Substitutions in a minibinder against a TfoX N-terminal domain-containing protein

The binder covers a patch of strands and loops on a TfoX N-terminal domain-containing protein from a Chryseobacterium species, where methionines and aromatic rings lie among lysines and arginines. The binder has 79 residues and meets this surface with helices 1 and 3. Every structure and outcome here is computed, and no binding has been measured.

Target sequence: MMYNETLVNRIREALINEKDVVEKKMFQGLSFMVDDKLCIGVRNDEILCRIDHEQAELELEKEYCRPMIHGQRIAKGYIFVSEDGYHRNKDFQYYIDLCLDYNKIVQKAKKK

Starting binder: DEELRRELERIYERSYDEIEAVRDNRRKLRRLRRRLEREFRRFVRERPGEEAAEDLRDEFRVYLDFLDEQIDELFEELD

Predicted complex (target, then binder):
Amino acid sequence: MMYNETLVNRIREALINEKDVVEKKMFQGLSFMVDDKLCIGVRNDEILCRIDHEQAELELEKEYCRPMIHGQRIAKGYIFVSEDGYHRNKDFQYYIDLCLDYNKIVQKAKKK
Amino acid sequence: DEELRRELERIYERSYDEIEAVRDNRRKLRRLRRRLEREFRRFVRERPGEEAAEDLRDEFRVYLDFLDEQIDELFEELD
Repeated sequence: MMYNETLVNRIREALINEKDVVEKKMFQGLSFMVDDKLCIGVRNDEILCRIDHEQAELELEKEYCRPMIHGQRIAKGYIFVSEDGYHRNKDFQYYIDLCLDYNKIVQKAKKK
Repeated sequence: DEELRRELERIYERSYDEIEAVRDNRRKLRRLRRRLEREFRRFVRERPGEEAAEDLRDEFRVYLDFLDEQIDELFEELD
């Protein structure tokens, strides 16, 4: 099990008013699907945030944020935030809000 | 359960190099996308009645959707 359960519980509480939240073990941790779209995840003590692409570039300037790497590519719009970036409740809620705001506008994968 | 999850993760991790090898070629990218989708379907179909494989069906979909997103970004770069 490769995720901090206390951090998972904080995310569960932050998402309590959201509809259609499903948890899946993914990306070497735990992922929260909101409206059938990947929204936020936990790996060890970091949160994985799926957010607006331009906002992600701004967040990556912060020392406690790093990109999600896929092979030799940065996965645009995906960042990991370490504990220094989220331990205070207002900072934690900031990243939750970024994820939820983007989740509302990201399109679901095409059905085939 | 844990062994099947590792198999899923290997397919996902192997895709890193496979996408890079064909990133400049639309036809090969489309072929790779179809092959990855077939691997997902085969994984579930060839293990009918295995609860662990069926329990991981949604995870397969999410990994495939993420990989499709990365491939779509490459299509945009080729345009």

Each variant is made from the reference, the best design so far, and compared with it. All substitutions are in the binder, and the target's residues are marked as such.

1. Does the variant with R to I at position 5 and R to E at position 23 gain or lose affinity? Result: It is predicted to lose affinity. In the reference, R5 in helix 1 hydrogen-bonds to the backbone of target K25, and loop residue R23 lies near target R73. Easing charge repulsion looks reasonable, but the variant cannot be placed reliably, so its contacts offer no explanation.

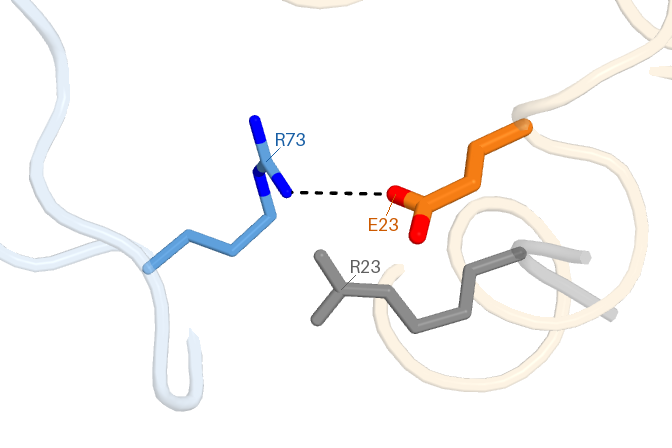
R to E at position 23 beside target R73, with the old side chain gray, the new one orange and the target blue. Throughout, dashed lines are the polar contacts of just the one model drawn; only those that persist from model to model count as bonds in the text.

2. How do E to T at position 20 and E to R at position 69 change affinity? Result: They are predicted to lower it. E20 in helix 1 touches target Q72, while E69 in helix 3 pairs with target R50 and hydrogen-bonds to target Y78. The new placement is uncertain, but arginine facing arginine may repel.

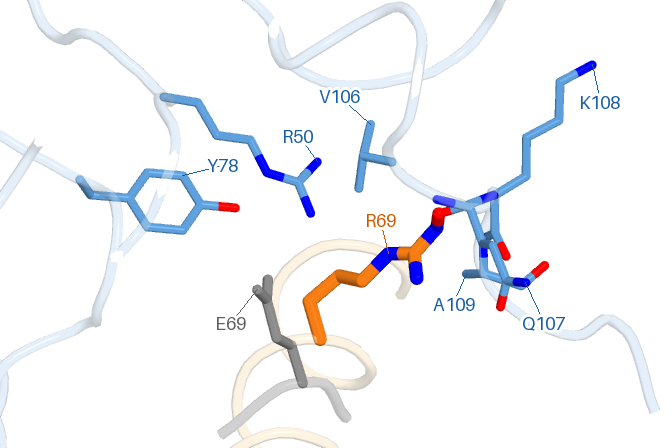
E to R at position 69, with target R50 and Y78.

3. Is Y to I at position 63, F to T at position 66 and E to F at position 69 a better, worse or tied combination? Result: Worse, by prediction. These helix 3 positions originally cover target M26, F27, M68 and Y78. No dependable complex emerges, perhaps because the original rings and the salt bridge to target R50 are lost together.

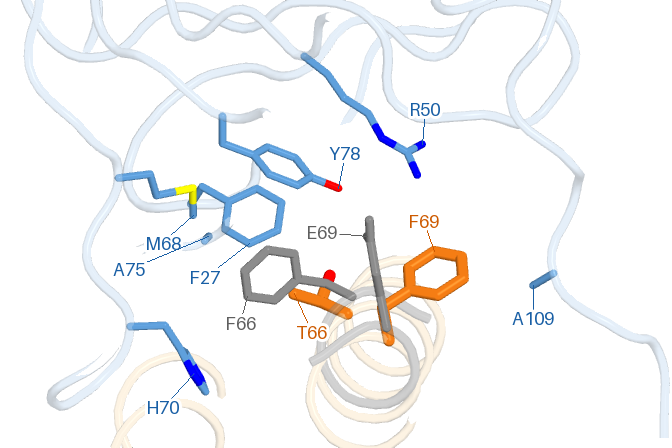
F to T at position 66 and E to F at position 69, overlaid on the reference pose near target F27, R50 and Y78.

4. Could Y to E at both positions 16 and 63 weaken the interaction? Result: Yes, weakening is predicted. Y16 in helix 1 rests against target H70 and G71, and Y63 against target M26 and F27. Carboxylates may replace that ring packing poorly, though the new contacts are unresolved.

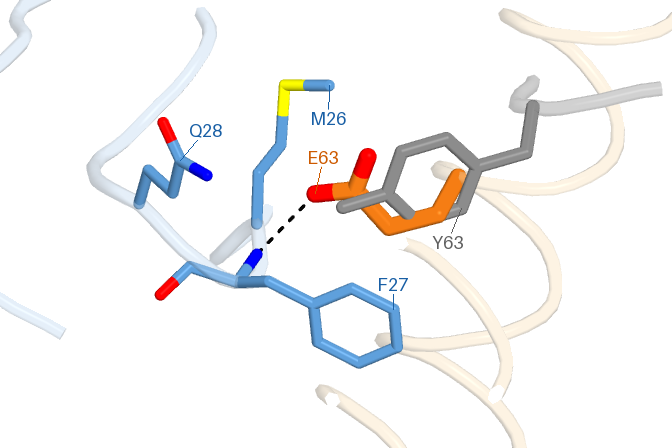
Y to E at position 63, with target M26, F27 and Q28.

5. Is affinity gained or lost with F to Y at position 66 and L to K at position 67? Result: A loss is predicted. F66 nestles among target F27, M68, H70, A75 and Y78, and L67 touches target H70. A hydroxyl and a charge may be costly to bury here, but the variant's position is too uncertain to tell.

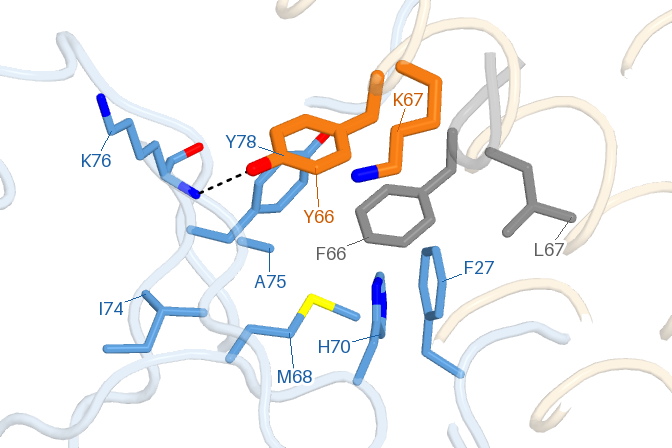
F to Y at position 66 and L to K at position 67, with target F27, M68, H70 and Y78.

6. How do Y to E at position 12, V to Y at position 62 and L to N at position 67 affect affinity? Result: They are expected to lower it. Y12 in helix 1 meets target F27, V62 in helix 3 meets target M26 and M33, and L67 meets target H70. Crowding or lost nonpolar packing could explain why no clear binding mode appears.

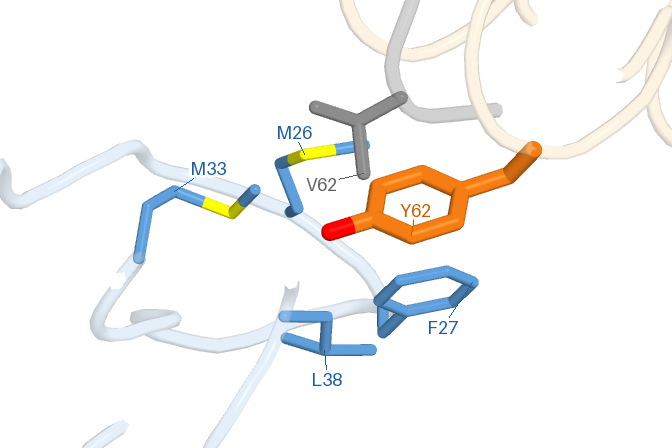
V to Y at position 62, overlaid on the reference pose near target M26, M33 and L38.

7. Which tag fits E to Q at position 20 with L to Q at position 74: better, worse or tie? Result: Worse, as modelled. E20 contacts target Q72, and L74 in helix 3 lies against target R73. Losing leucine's packing may matter, but there is no trustworthy placement to confirm it.

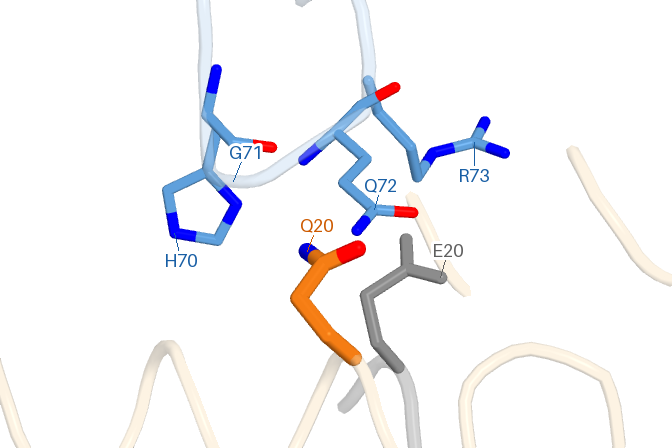
E to Q at position 20, overlaid on the reference pose near target Q72 and R73.

8. Could Y to L at position 12 and Y to H at position 16 weaken binding? Result: Yes, they are expected to. The tyrosines cover target F27, H70 and G71, which smaller side chains may fit less well. The new arrangement is unresolved, and the starting design remains the reference.

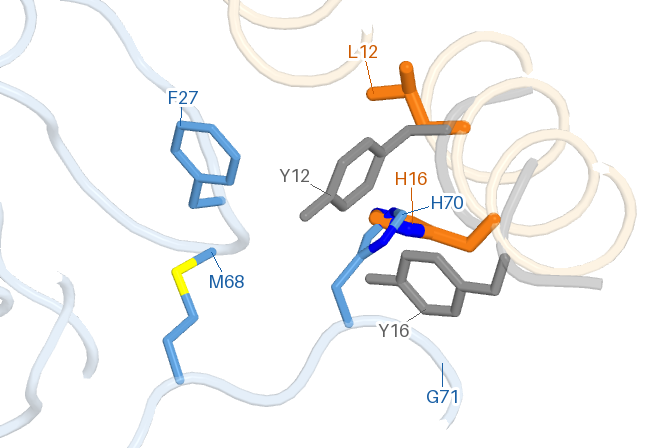
Y to L at position 12 and Y to H at position 16, overlaid on the reference pose near target F27 and H70.

9. Does the variant with E to I at position 59 and D to E at position 65 gain or lose affinity? Result: A large gain is predicted, and it becomes the reference. Both helix 3 positions keep their partners, target K24 and M26 for 59 and target A109 for 65. Binder E9 gains a hydrogen bond to the backbone of target Q28. Isoleucine plausibly suits methionine and lysine's hydrocarbon stem better than glutamate does, but neither substitution is tested alone.

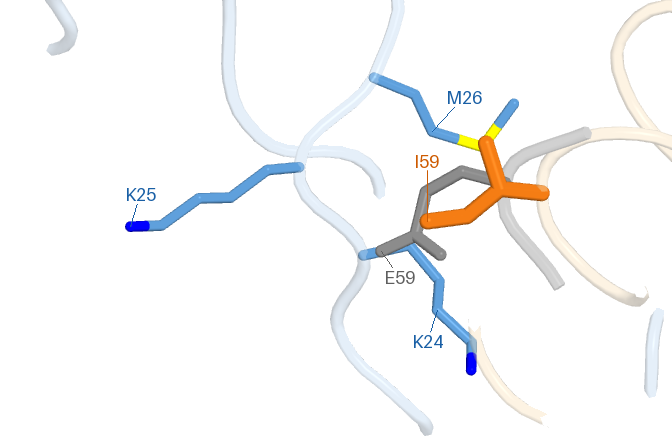
E to I at position 59, with target K24, K25 and M26.

10. How do Y to M at position 16, E to N at position 20 and E to D at position 73 change affinity? Result: They are predicted to raise it, and all are kept. M16 still touches target H70, while N20 trades packing against target Q72 for a hydrogen bond to the backbone of target H70. That may offset the shorter D73 losing its salt bridge to target R73 in this structure.

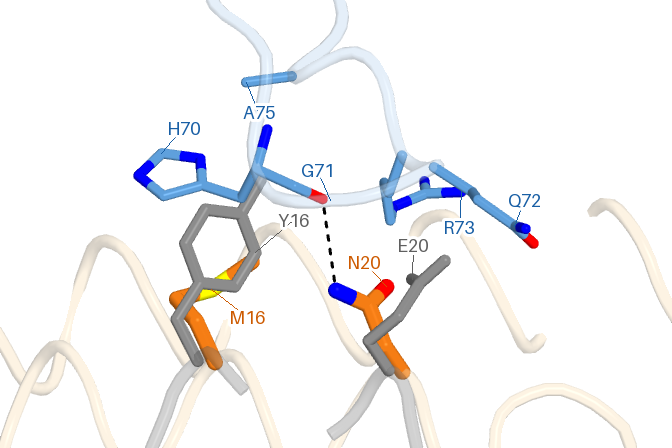
Y to M at position 16 and E to N at position 20, with target H70, Q72 and R73.

11. Is E to R at position 37 with V to D at position 62 better, worse or a tie? Result: Worse, by prediction. Position 37 in helix 2 makes no lasting target contact. D62 pairs with target K24, but binder D55 and D58 lose their bridges to it. Placing a charge against target M26 and M33 is probably costly too.

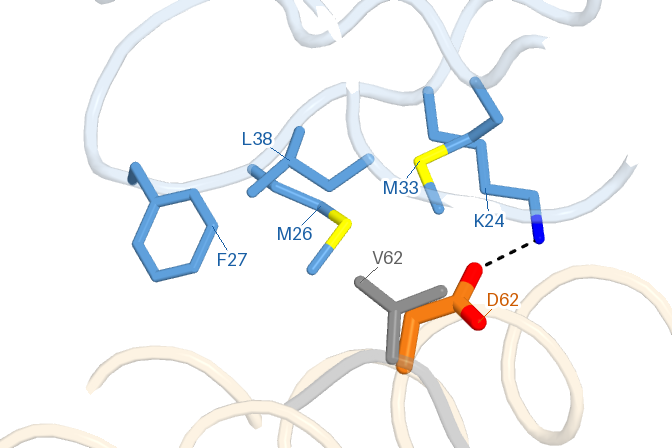
V to D at position 62, with target K24, M26 and M33.

12. Could R to H at position 5 and V to A at position 44 weaken the interaction? Result: Unlikely; it is predicted to stay similar, and the reference stands. H5 only grazes target K25, where R5 packs, suggesting that this contact matters little. Position 44 in helix 2 stays off the interface.

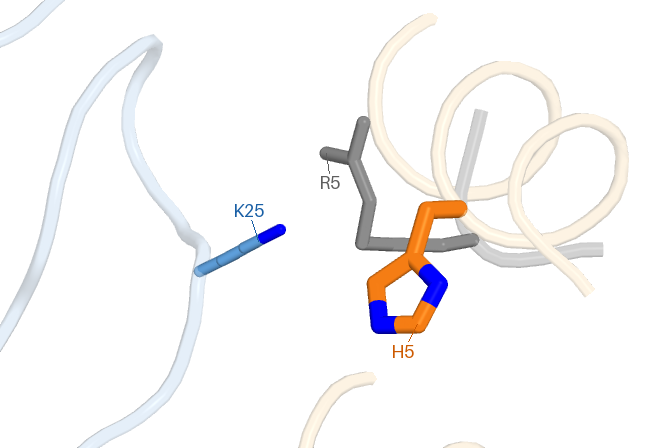
R to H at position 5, with target K25.

13. Is affinity gained or lost with Y to F at position 12 and E to R at position 37? Result: A gain is predicted, and both are carried forward. F12 gives up tyrosine's hydrogen bond to target H70 but keeps its packing against target F27 and H70. Binder N20 gains a hydrogen bond to the backbone of target R73. The ring seems to matter more than the hydroxyl, though R37 could help indirectly from outside the interface.

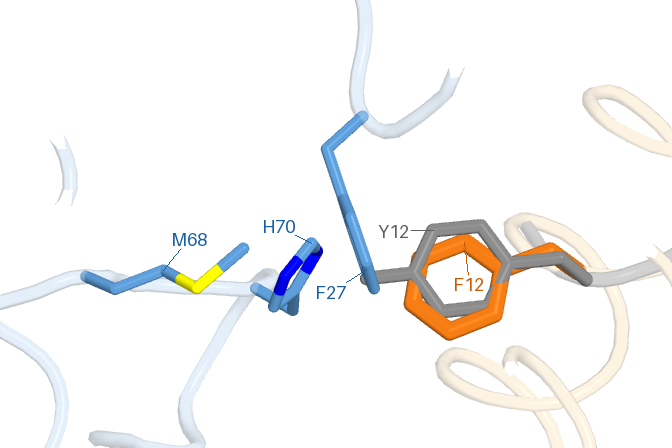
Y to F at position 12, with target F27, M68 and H70.

14. How do G to P at position 49, D to G at position 58 and L to A at position 74 affect affinity? Result: They are expected to lower it. G58 in helix 3 loses the salt bridge to target K24, and A74 scarcely reaches target R73. Loop position 49 has no steady partner. The lost contacts or altered backbone flexibility may be responsible.

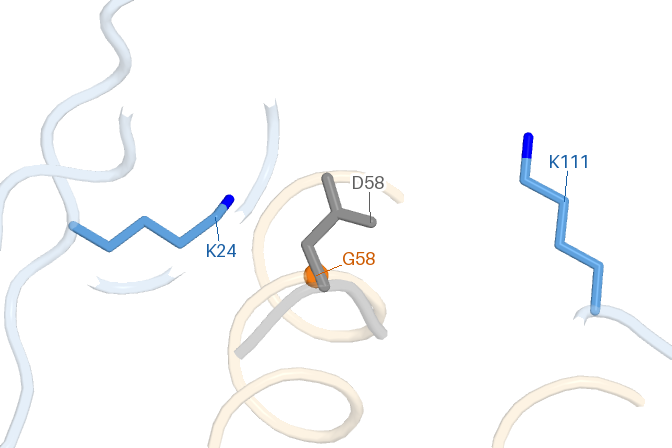
D to G at position 58, with target K24 and K111.

15. Which tag fits R to K at position 61 with L to A at position 74: better, worse or tie? Result: Far worse, as modelled. Position 61 in helix 3 loses only a glancing contact with target D36. A74 no longer reaches target R73, and binder M16's packing and N20's hydrogen bond there also disappear, suggesting that leucine helps organize this region.

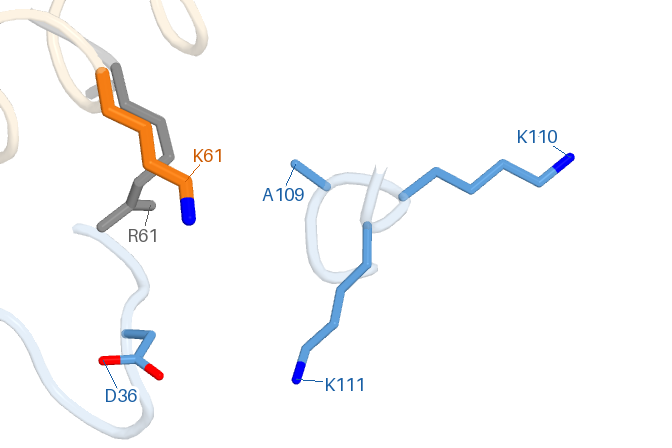
R to K at position 61, with target D36 and A109.

16. Could V to D at position 62 and L to A at position 74 weaken binding? Result: Yes, a large weakening is predicted. D62 again pairs with target K24 while lying against the target's methionines, and A74 loses target R73. The new salt bridge apparently cannot repay the disturbance at both sites.

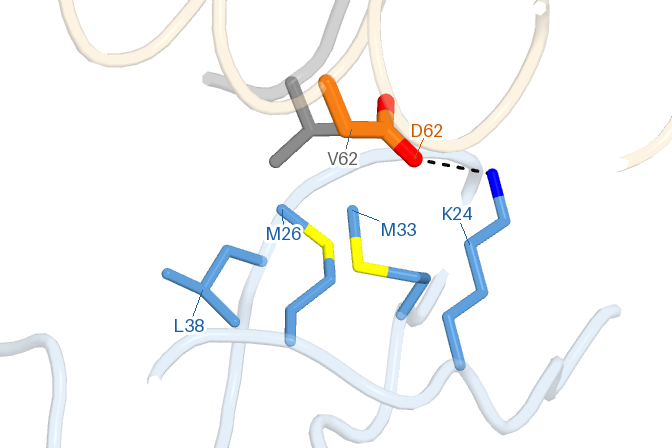
V to D at position 62, with target K24, M26, M33 and L38.

17. Does the variant with D to H at position 55 and D to G at position 58 gain or lose affinity? Result: Neither; predicted affinity is about the same, and the reference stands. Both helix 3 positions give up salt bridges to target K24, with H55 packing against it and G58 just brushing it. These bridges appear dispensable.

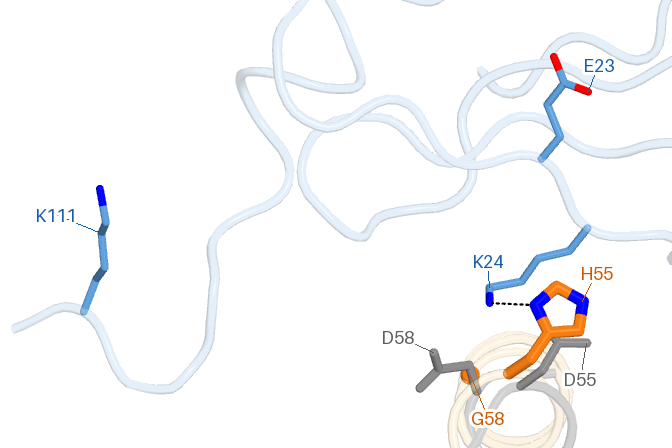
D to H at position 55 and D to G at position 58, with target E23, K24 and K111.

18. How do D to H at position 55 and V to D at position 62 change affinity? Result: They are predicted to lower it sharply. H55 loses contact with target K24. D62 pairs with that lysine but sits against target M26 and M33 and near the like-charged target D36, probably a poor setting for an acid.

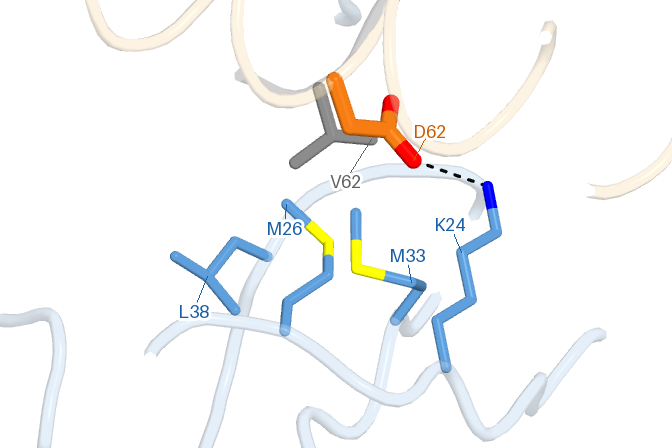
V to D at position 62, among target K24, M26, M33 and L38.

19. Is I to Q at position 59 with D to N at position 73 better, worse or a tie? Result: Far worse, by prediction. Q59 keeps contact with target M26 but loses target K24. Neutral N73 loses the salt bridge to target R73 that D73 makes in the current reference. Either loss could contribute.

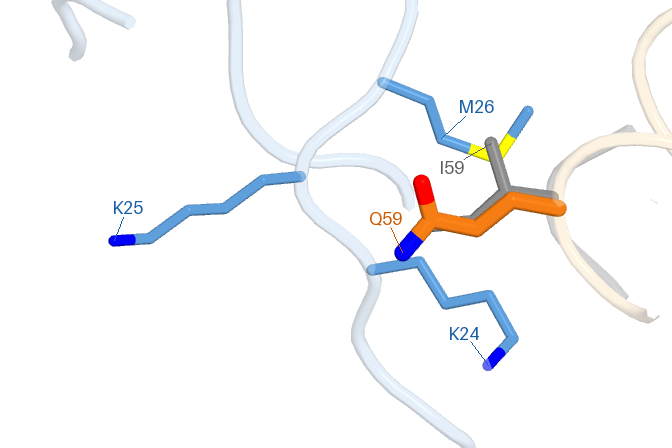
I to Q at position 59, with target K24, K25 and M26.

The best design is variant 13, predicted to bind far better than the start. It carries F12, M16, N20, R37, I59, E65 and D73.

Final binder: DEELRRELERIFERSMDEINAVRDNRRKLRRLRRRLRREFRRFVRERPGEEAAEDLRDIFRVYLEFLDEQIDDLFEELD

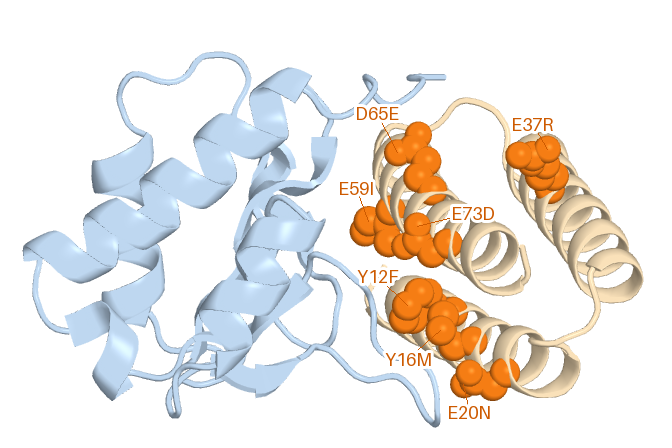
The final complex, with the target pale blue, the binder pale orange and side chains that differ from the start as orange spheres.

The predictions favor a nonpolar center, with binder I59 and V62 against target M26 and aromatic binder F12, Y63 and F66 around target F27. Along the target loop from H70 to R73, they favor packing from binder M16 and L74 and backbone hydrogen bonds from the short amide of N20. Acids at binder positions 69, 73 and 77 complement target R50, R73 and K76.

The predictions disfavor aspartate at binder position 62, a small or polar residue at 74, polar replacements in the center and loss of the acid at 69, while positions 5, 55 and 58 appear more tolerant. Because every variant combines substitutions, each preference is an inference.